Recognition of the bacterial ribonuclease VapC by a 65-residue minibinder

Target sequence: MDTSVWLEFLKAGKASVRAEMNLLRSRGEVAMVGVVMAELLQGAQSQQELEQLTDWLTALPYLAETEETWARAGNLSFQLRRRGAAGSLLDLLIAALAIEHGCEVYTADEHFRRIPGVKLYKAGG

Starting binder sequence: MRRFFSRRERGIRRLFRALREVRREARERGLDEEEAVPENLFFAAVRYGVPVLVLSPAARRRLEQ

A model of the two together, with the target as the first chain:
């Protein structure tokens, strides 16, 4: 039984990547951070979407920011700007949390590769 | 006045559009919408440029304490 087959508009990406993400989620290996949560929630266009997404996101392991997190993000921003490789402060906050907690970042955005200390999750491995 | 959207904001909008299509397809096929959307949430997030954090074994053990 292949319950994922009906999601054909997402099949343009690798089917193995979709299955891998579902496995990570089911094993409690996907973590949430405040910046990503807020960005996802502000994208909702109805109260029902907002409530449903809130339920799903707050069920994930949560990595909390500290004063050190904000300081690390600021330092990363400063260092990257001096090298002409600055990203958004919000992305650097996400990176800081990943560094602090020893997490890998799974992203299609190559800018994360340039952030010192960030480890990228390798799909298919 | 038209609002300028950042790359991340455009990605989030595309993500929600995809999730609504998932919901529509589930409904049309008589499937459970409440299962279909979370099954696709993080795959779509990565596809549309929203980073997903993956816990290392050590980080997971610390959170379970």
């Amino acid at each position: 039984m292949d319950t994922s087959v009906w999601l054909e508009f997402l099949k343009a990406g690798k089917a193995s990547v979709r299955a891998e993400m579902n496995l990570l989620r089911s094993r409690g290996e996907v973590a949430m951070v405040g910046v990503v949560m807020a960005e996802l929630l502000q994208g909702a266009q109805s109260q029902q979407e907002l409530e449903q997404l809130t339920d799903w996101l707050t069920a994930l392991p949560y990595l909390a920011e500290t004063e050190e997190t904000w300081a690390r993000a600021g330092n990363l921003s400063f260092q990257l700007r001096r090298r002409g490789a600055a990203g958004s402060l919000l992305d650097l906050l996400i990176a800081a949390l990943a560094i602090e907690h020893g997490c890998e970042v799974y992203t299609a955005d190559e800018h994360f590769r340039r952030i010192p200390g960030v480890k990228l999750y390798k799909a298919g491995g | 006045m038209r609002r300028f959207f950042s790359r991340r904001e455009r990605g989030i909008r595309r993500l929600f559009r995809a999730l609504r299509e998932v919901r529509r397809e589930a409904r049309e096929r008589g499937l459970d919408e409440e299962e279909a959307v979370p099954e696709n949430l993080f795959f779509a997030a990565v596809r549309y440029g929203v980073p997903v954090l993956v816990l290392s074994p050590a980080a997971r053990r610390r959170l379970e304490q």

The site on VapC combined helical surfaces with an exposed strand. The binder's first helix lay against the target segment from Glu39 to Leu53, and its second ran past target Arg18, Arg25 and Trp56. A short binder strand formed backbone hydrogen bonds with target Ala31, Glu104 and Tyr106, and a final helix lay near target Arg27 and His101.

All structures and outcomes here came from computational prediction, not from an assay. Each trial altered the working design, the best obtained up to that point, and was compared with it. Substitutions were discarded unless the variant ranked higher.

Trial 1. With tyrosine in place of Pro38 in the binder's second helix, predicted target affinity was higher than for the starting design. Proline had touched target Trp56 and made a backbone hydrogen bond to target Arg25. Tyrosine gave up that bond but lay against both residues. An aromatic ring suits indole and guanidinium neighbors alike, which probably explained the gain. Tyr38 was kept.

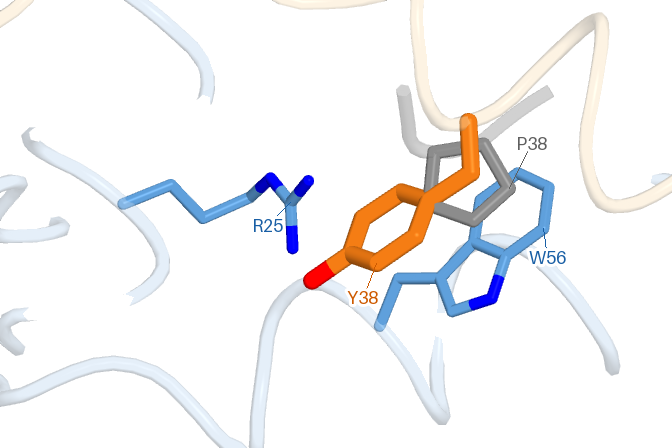
Tyrosine (orange) in place of binder Pro38 (gray), with target Arg25 and Trp56 (blue). Each close-up shows one of several predicted models, with close polar atoms joined by dashes; only those that persist from model to model count as bonds in the text.

Trial 2. In silico, aspartate in place of binder Glu39 left affinity essentially unaltered. The backbone hydrogen bond to target Asn22 persisted, while the salt bridge moved from target Arg18 to Arg25. The shorter acid apparently traded one partner for an equivalent one.

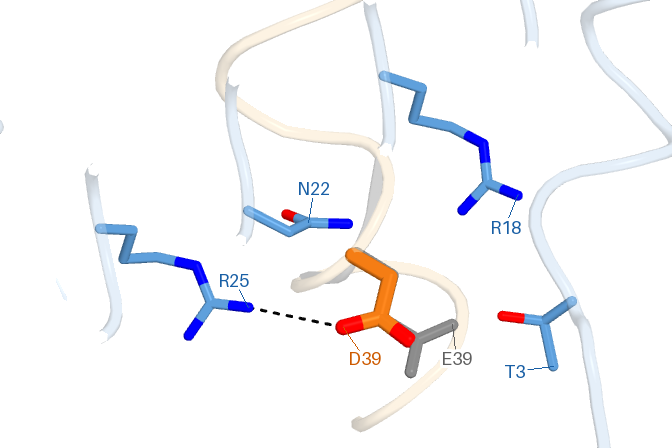
Aspartate in place of binder Glu39, with target Arg18, Asn22 and Arg25.

Trial 3. The binder received alanine in place of Ile12, proline in place of Glu39, leucine in place of Val46 and lysine in place of Arg62, and the result was a large loss in predicted binding. Ala12 only grazed target Glu39 and Leu40, which isoleucine had covered. Pro39 lost the bonds to target Arg18 and Asn22, Leu46 exchanged target Thr107 for Met21, and Lys62 lost the hydrogen bond to the backbone of target His101. The damage could not be assigned to any single substitution.

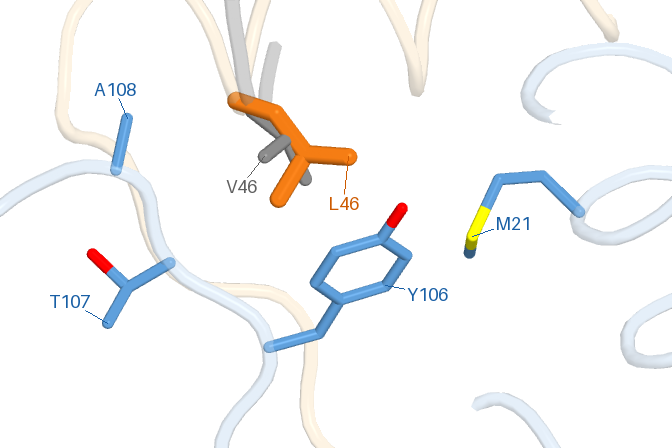
Leucine in place of binder Val46, with target Met21, Tyr106, Thr107 and Ala108.

Trial 4. With lysine in place of binder Phe42, the modelled complex seemed far more loosely bound. The ring had rested among target Val30, Leu57, Leu60 and Arg25. Lysine left these contacts, touched target Met21 and brought its positive charge close to Arg25. Lost hydrophobic burial and charge repulsion probably both contributed.

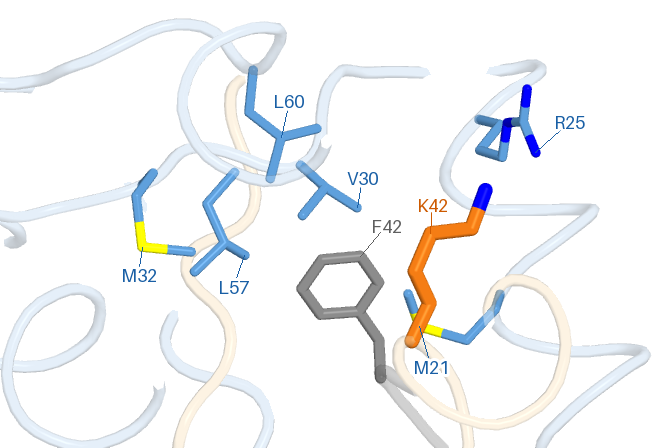
Lysine in place of binder Phe42, with target Met21, Arg25, Val30, Leu57 and Leu60.

Trial 5. For a binder with glutamine in place of Glu34, asparagine in place of Ala36, proline in place of Leu55 and glutamate in place of Arg60, predicted affinity was much lower. Proline, which has no amide hydrogen, lost the backbone pairing with target Glu29 and the contacts with target Ala31 and Pro61. Glu60 let go of target Arg27 and Gly28, and Gln34 of target Gln52. Position 36 had no lasting contact either way. Disruption at the end of the strand was a plausible cause, but was not isolated.

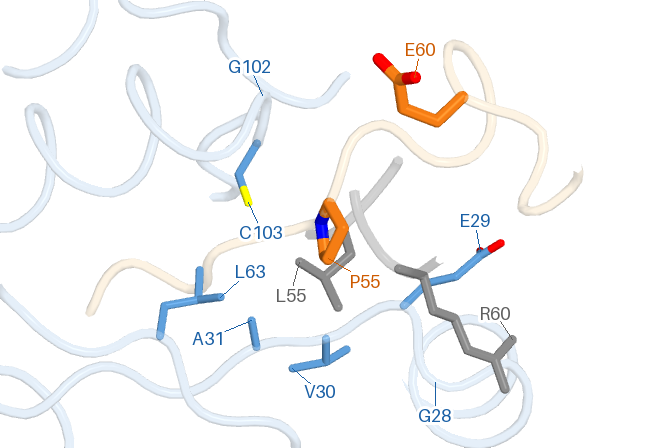
Proline in place of binder Leu55 and glutamate in place of binder Arg60, with target Gly28, Glu29, Ala31 and Cys103.

Trial 6. Phenylalanine in place of Leu53, in the binder's strand, was computed to make little difference to affinity. The backbone pairing with target Ala31 held. Leucine's side chain had touched target Ala98, whereas the ring also reached target Ala31, Val33, Leu63, Ile94 and Leu97. The contacts did not explain why this fuller packing brought no gain.

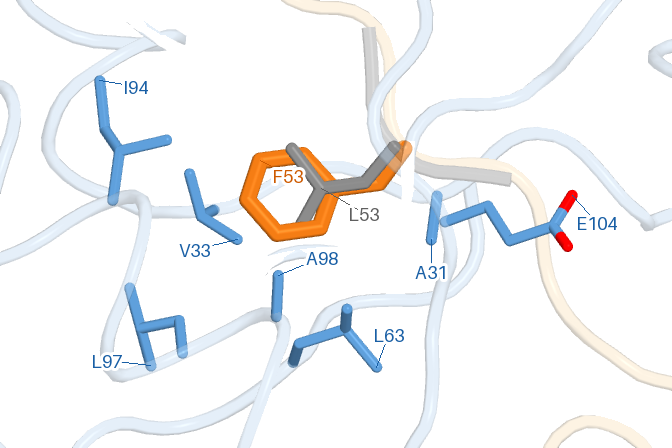
Phenylalanine in place of binder Leu53, with target Ala31, Val33, Leu63, Ile94, Leu97 and Ala98.

Trial 7. Methionine in place of binder Ala18, with valine in place of binder Leu53, gave parity with the working design in predicted binding. Neither residue at position 18 engaged the target consistently. Valine kept the backbone pairing and touched target Ala31 and Cys103 instead of Ala98. This pocket appeared to accept hydrophobic side chains of quite different sizes.

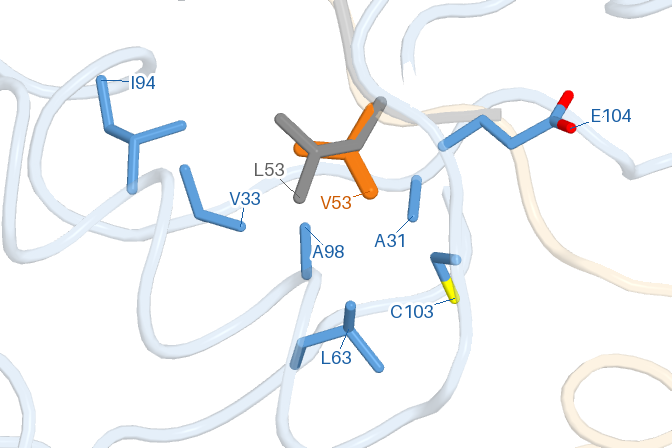
Valine in place of binder Leu53, with target Ala31, Ala98 and Cys103.

Trial 8. With phenylalanine in place of Leu15, lysine in place of Arg20, histidine in place of Asn40 and methionine in place of Arg60 in the binder, the predicted complex seemed about as tightly bound. Phe15 settled against target Leu40, and His40 hydrogen-bonded to target Arg18. Lys20 lost arginine's links to target Gln45 and Glu49, while Met60 gave up the bond to target Arg27 and leaned on target Glu29. Gains and losses may have cancelled.

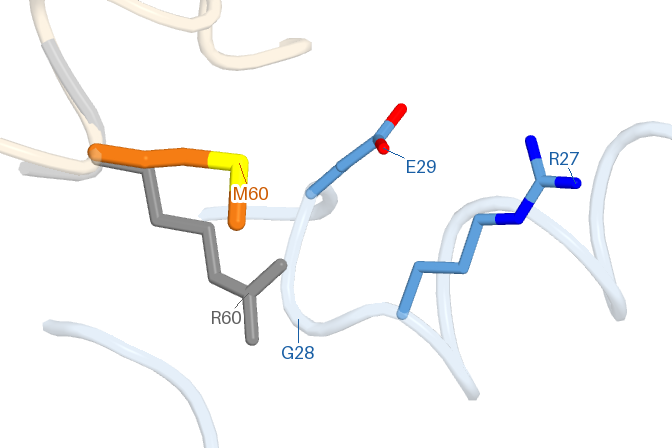
Methionine in place of binder Arg60, with target Arg27, Gly28 and Glu29.

Trial 9. With glutamine in place of binder Glu39, predicted affinity was similar. The neutral amide lost the salt bridge to target Arg18, but the backbone bond to target Asn22 remained. Together with trial 2, this suggested that the charge here contributed little.

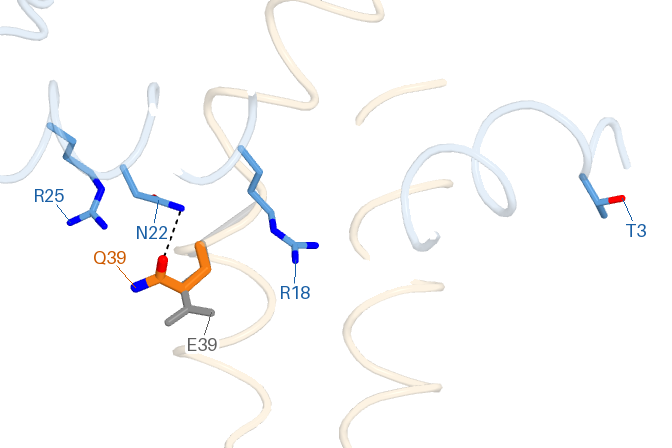
Glutamine in place of binder Glu39, with target Arg18, Asn22 and Arg25.

Trial 10. Asparagine in place of Leu31, in the loop between the binder's first two helices, was not expected to alter affinity appreciably. Neither side chain stayed in contact with the target, which presumably made the change in polarity unimportant.

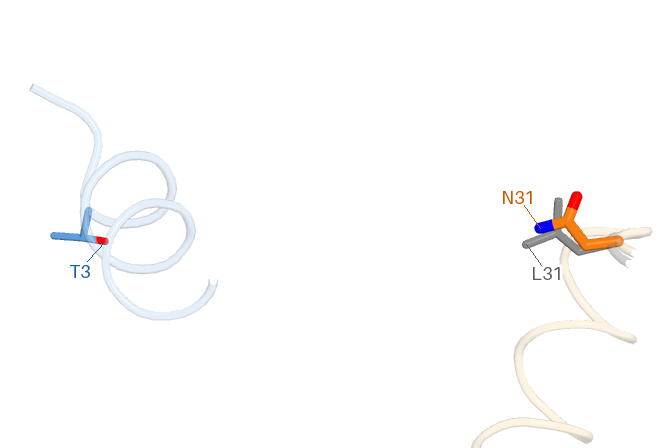
Asparagine in place of binder Leu31, with target Thr3.

Trial 11. Tyrosine in place of binder Phe16, with isoleucine in place of binder Val54, gave a gain in predicted binding. Tyrosine preserved the ring's contacts with target Leu40, Gly43, Ala44 and Leu53, reached target Glu49, and added a hydrogen bond to the Leu40 backbone. Isoleucine, like valine, touched target Leu24 and Tyr121 and paired with target Glu104. The new hydrogen bond offered a likely explanation, although the substitutions were not separated. Both were kept.

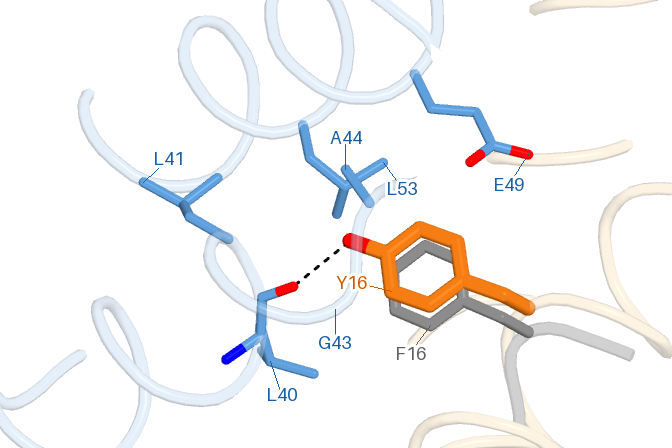
Tyrosine in place of binder Phe16, with target Leu40, Gly43, Ala44, Glu49 and Leu53.

Trial 12. With glutamine in place of Arg17, alanine in place of Val46, phenylalanine in place of Leu53 and lysine in place of Arg60 in the binder, the modelled complex seemed more tightly bound. Ala46 stayed against target Tyr106, left Thr107 and paired its backbone with Ala108. Phe53 filled the pocket as in trial 6. Where arginine had touched target Gly28, Lys60 formed a salt bridge with target Glu29 and a hydrogen bond to the Arg27 backbone. Position 17 remained disengaged, but binder Arg7 gained contacts with target Asp91, Asp109 and His111. Since Phe53 alone had been neutral, the gain probably involved the other changes. All four were kept.

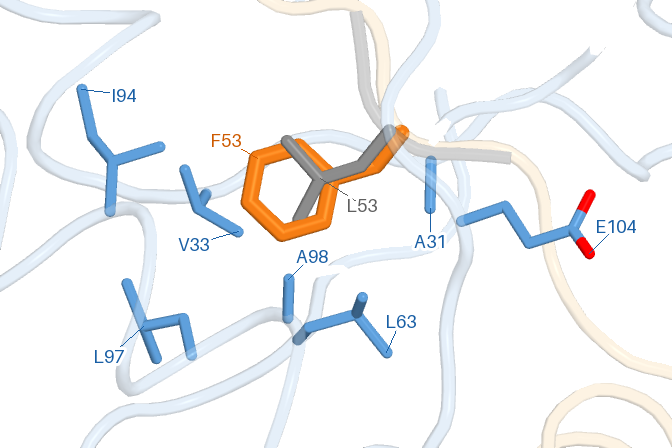
Phenylalanine in place of binder Leu53, with target Ala31, Val33, Leu63, Ile94, Leu97 and Ala98.

Trial 13. With proline in place of Phe43 in the binder's second helix, predicted affinity was about the same. The ring had touched target Leu10, Val17 and Arg18, and proline touched target Arg18 and Met21. The contacts did not account for this tolerance, which contrasted with the result at neighboring Phe42.

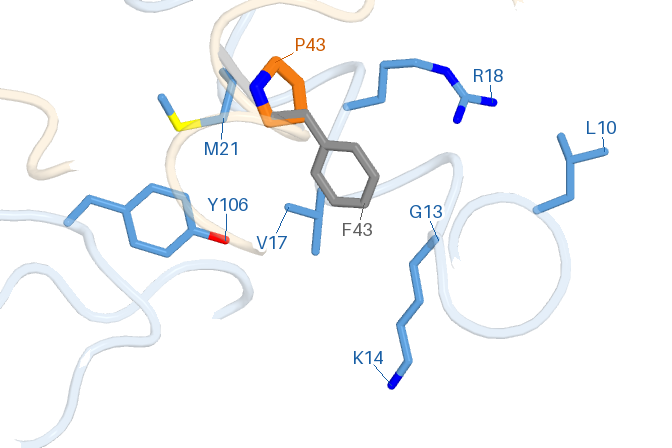
Proline in place of binder Phe43, with target Leu10, Val17, Arg18 and Met21.

Trial 14. In silico, serine in place of binder Ile54 lowered affinity. The backbone pairing with target Glu104 and the contact with target Tyr121 survived, but the small polar side chain no longer reached target Leu24, as both valine and isoleucine had. Binder Lys60 also lost its salt bridge to target Glu29. The position appeared to need hydrophobic bulk as well as backbone bonding.

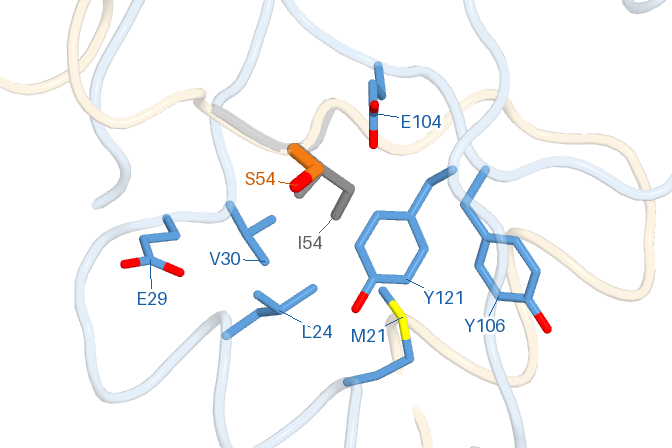
Serine in place of binder Ile54, with target Leu24, Glu104 and Tyr121.

Trial 15. The binder received leucine in place of each of Val37, Val50 and Phe53, and glutamine in place of Glu39, and the result was a loss in predicted binding. Leu37 still touched target Trp56, Gln39 kept the bond to target Asn22, and Leu50 stayed on target Leu40 while adding a backbone bond to target Thr107. Leu53 gave up most of the ring's pocket contacts, and binder Ile12 lost target Leu40. Exchanges at positions 39 and 53 had earlier been neutral, so the cause remained uncertain.

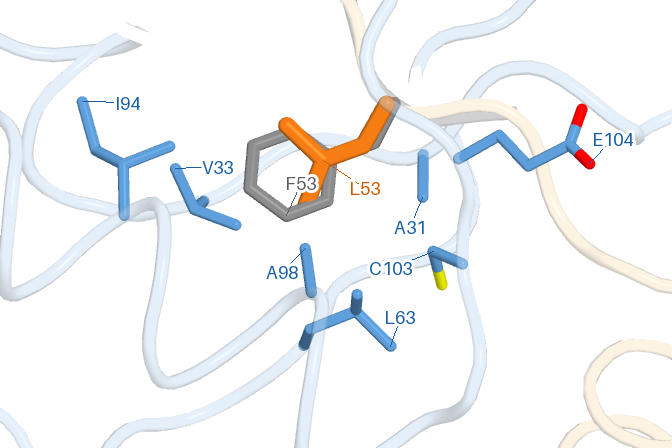
Leucine in place of binder Phe53, with target Ala31, Val33, Leu63, Ile94 and Ala98.

Trial 16. With aspartate in place of binder Glu34, the predicted complex seemed just as tightly bound. Glutamate had only brushed target Gln52 and Trp56, whereas aspartate hydrogen-bonded to Gln52. Such a peripheral bond may have offered little over hydration.

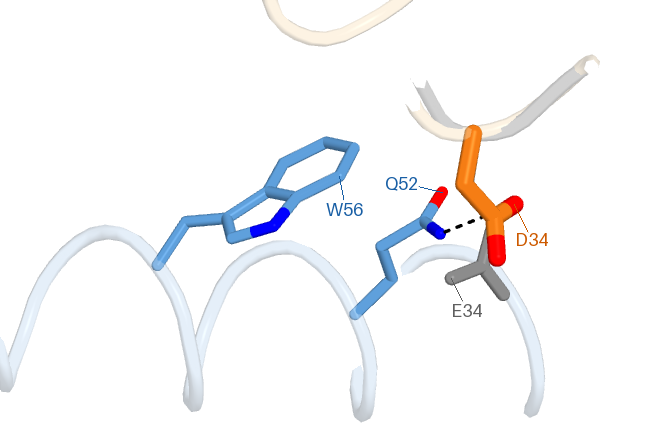
Aspartate in place of binder Glu34, with target Gln52 and Trp56.

Trial 17. With leucine in place of Ile12 in the binder's first helix, predicted affinity was lower. Leucine kept the contact with target Glu39 but lost target Leu40. Binder Val50 also parted from Leu40, binder Leu41 from target Leu53, and binder Arg20 from its salt bridge with target Glu49. Because the two side chains are isomers, shape rather than size probably mattered.

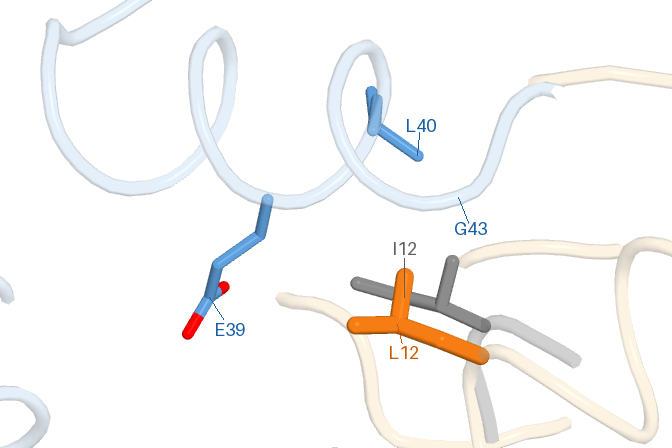
Leucine in place of binder Ile12, with target Glu39, Leu40 and Gly43.

The best design was that of trial 12, carrying Tyr16, Gln17, Tyr38, Ala46, Phe53, Ile54 and Lys60. Its interface was predicted with confidence, and it ranked far above the starting design.

Final binder sequence: MRRFFSRRERGIRRLYQALREVRREARERGLDEEEAVYENLFFAAARYGVPVFILSPAAKRRLEQ

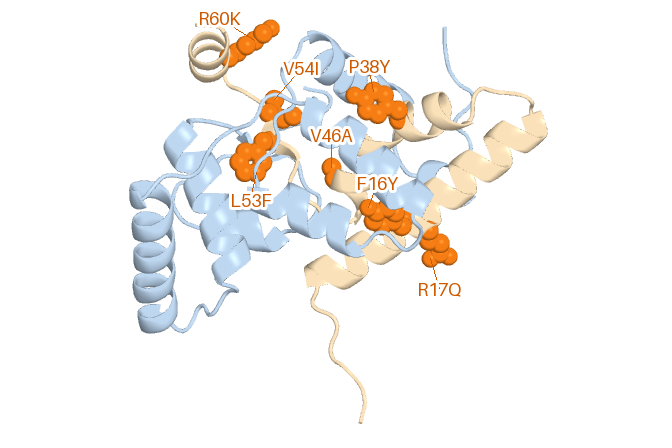
The final complex, with the target in pale blue, the binder in pale orange and the side chains that differ from the start as orange spheres.

Against VapC, the predictions favored well-fitted hydrophobic side chains around a backbone-paired strand. In the binder's helices, they favored isoleucine at position 12 against target Leu40, tyrosine at 38 against target Arg25 and Trp56, and phenylalanine at 42 among target Val30, Leu57 and Leu60. Along the strand, they favored intact pairing with target Glu29, Ala31, Glu104 and Tyr106, a hydrophobic residue at binder position 53, and a branched hydrophobic one at 54 to reach target Leu24. Binder Tyr16, bonded to the target Leu40 backbone, and Ala46 and Lys60, near target Ala108 and Glu29 respectively, were favored only within combinations. Binder positions 31, 34, 39 and 43 tolerated the single substitutions tried. The predictions argued against a positive charge at binder position 42, a small polar residue at 54, leucine at 12 and, less certainly, proline at 55.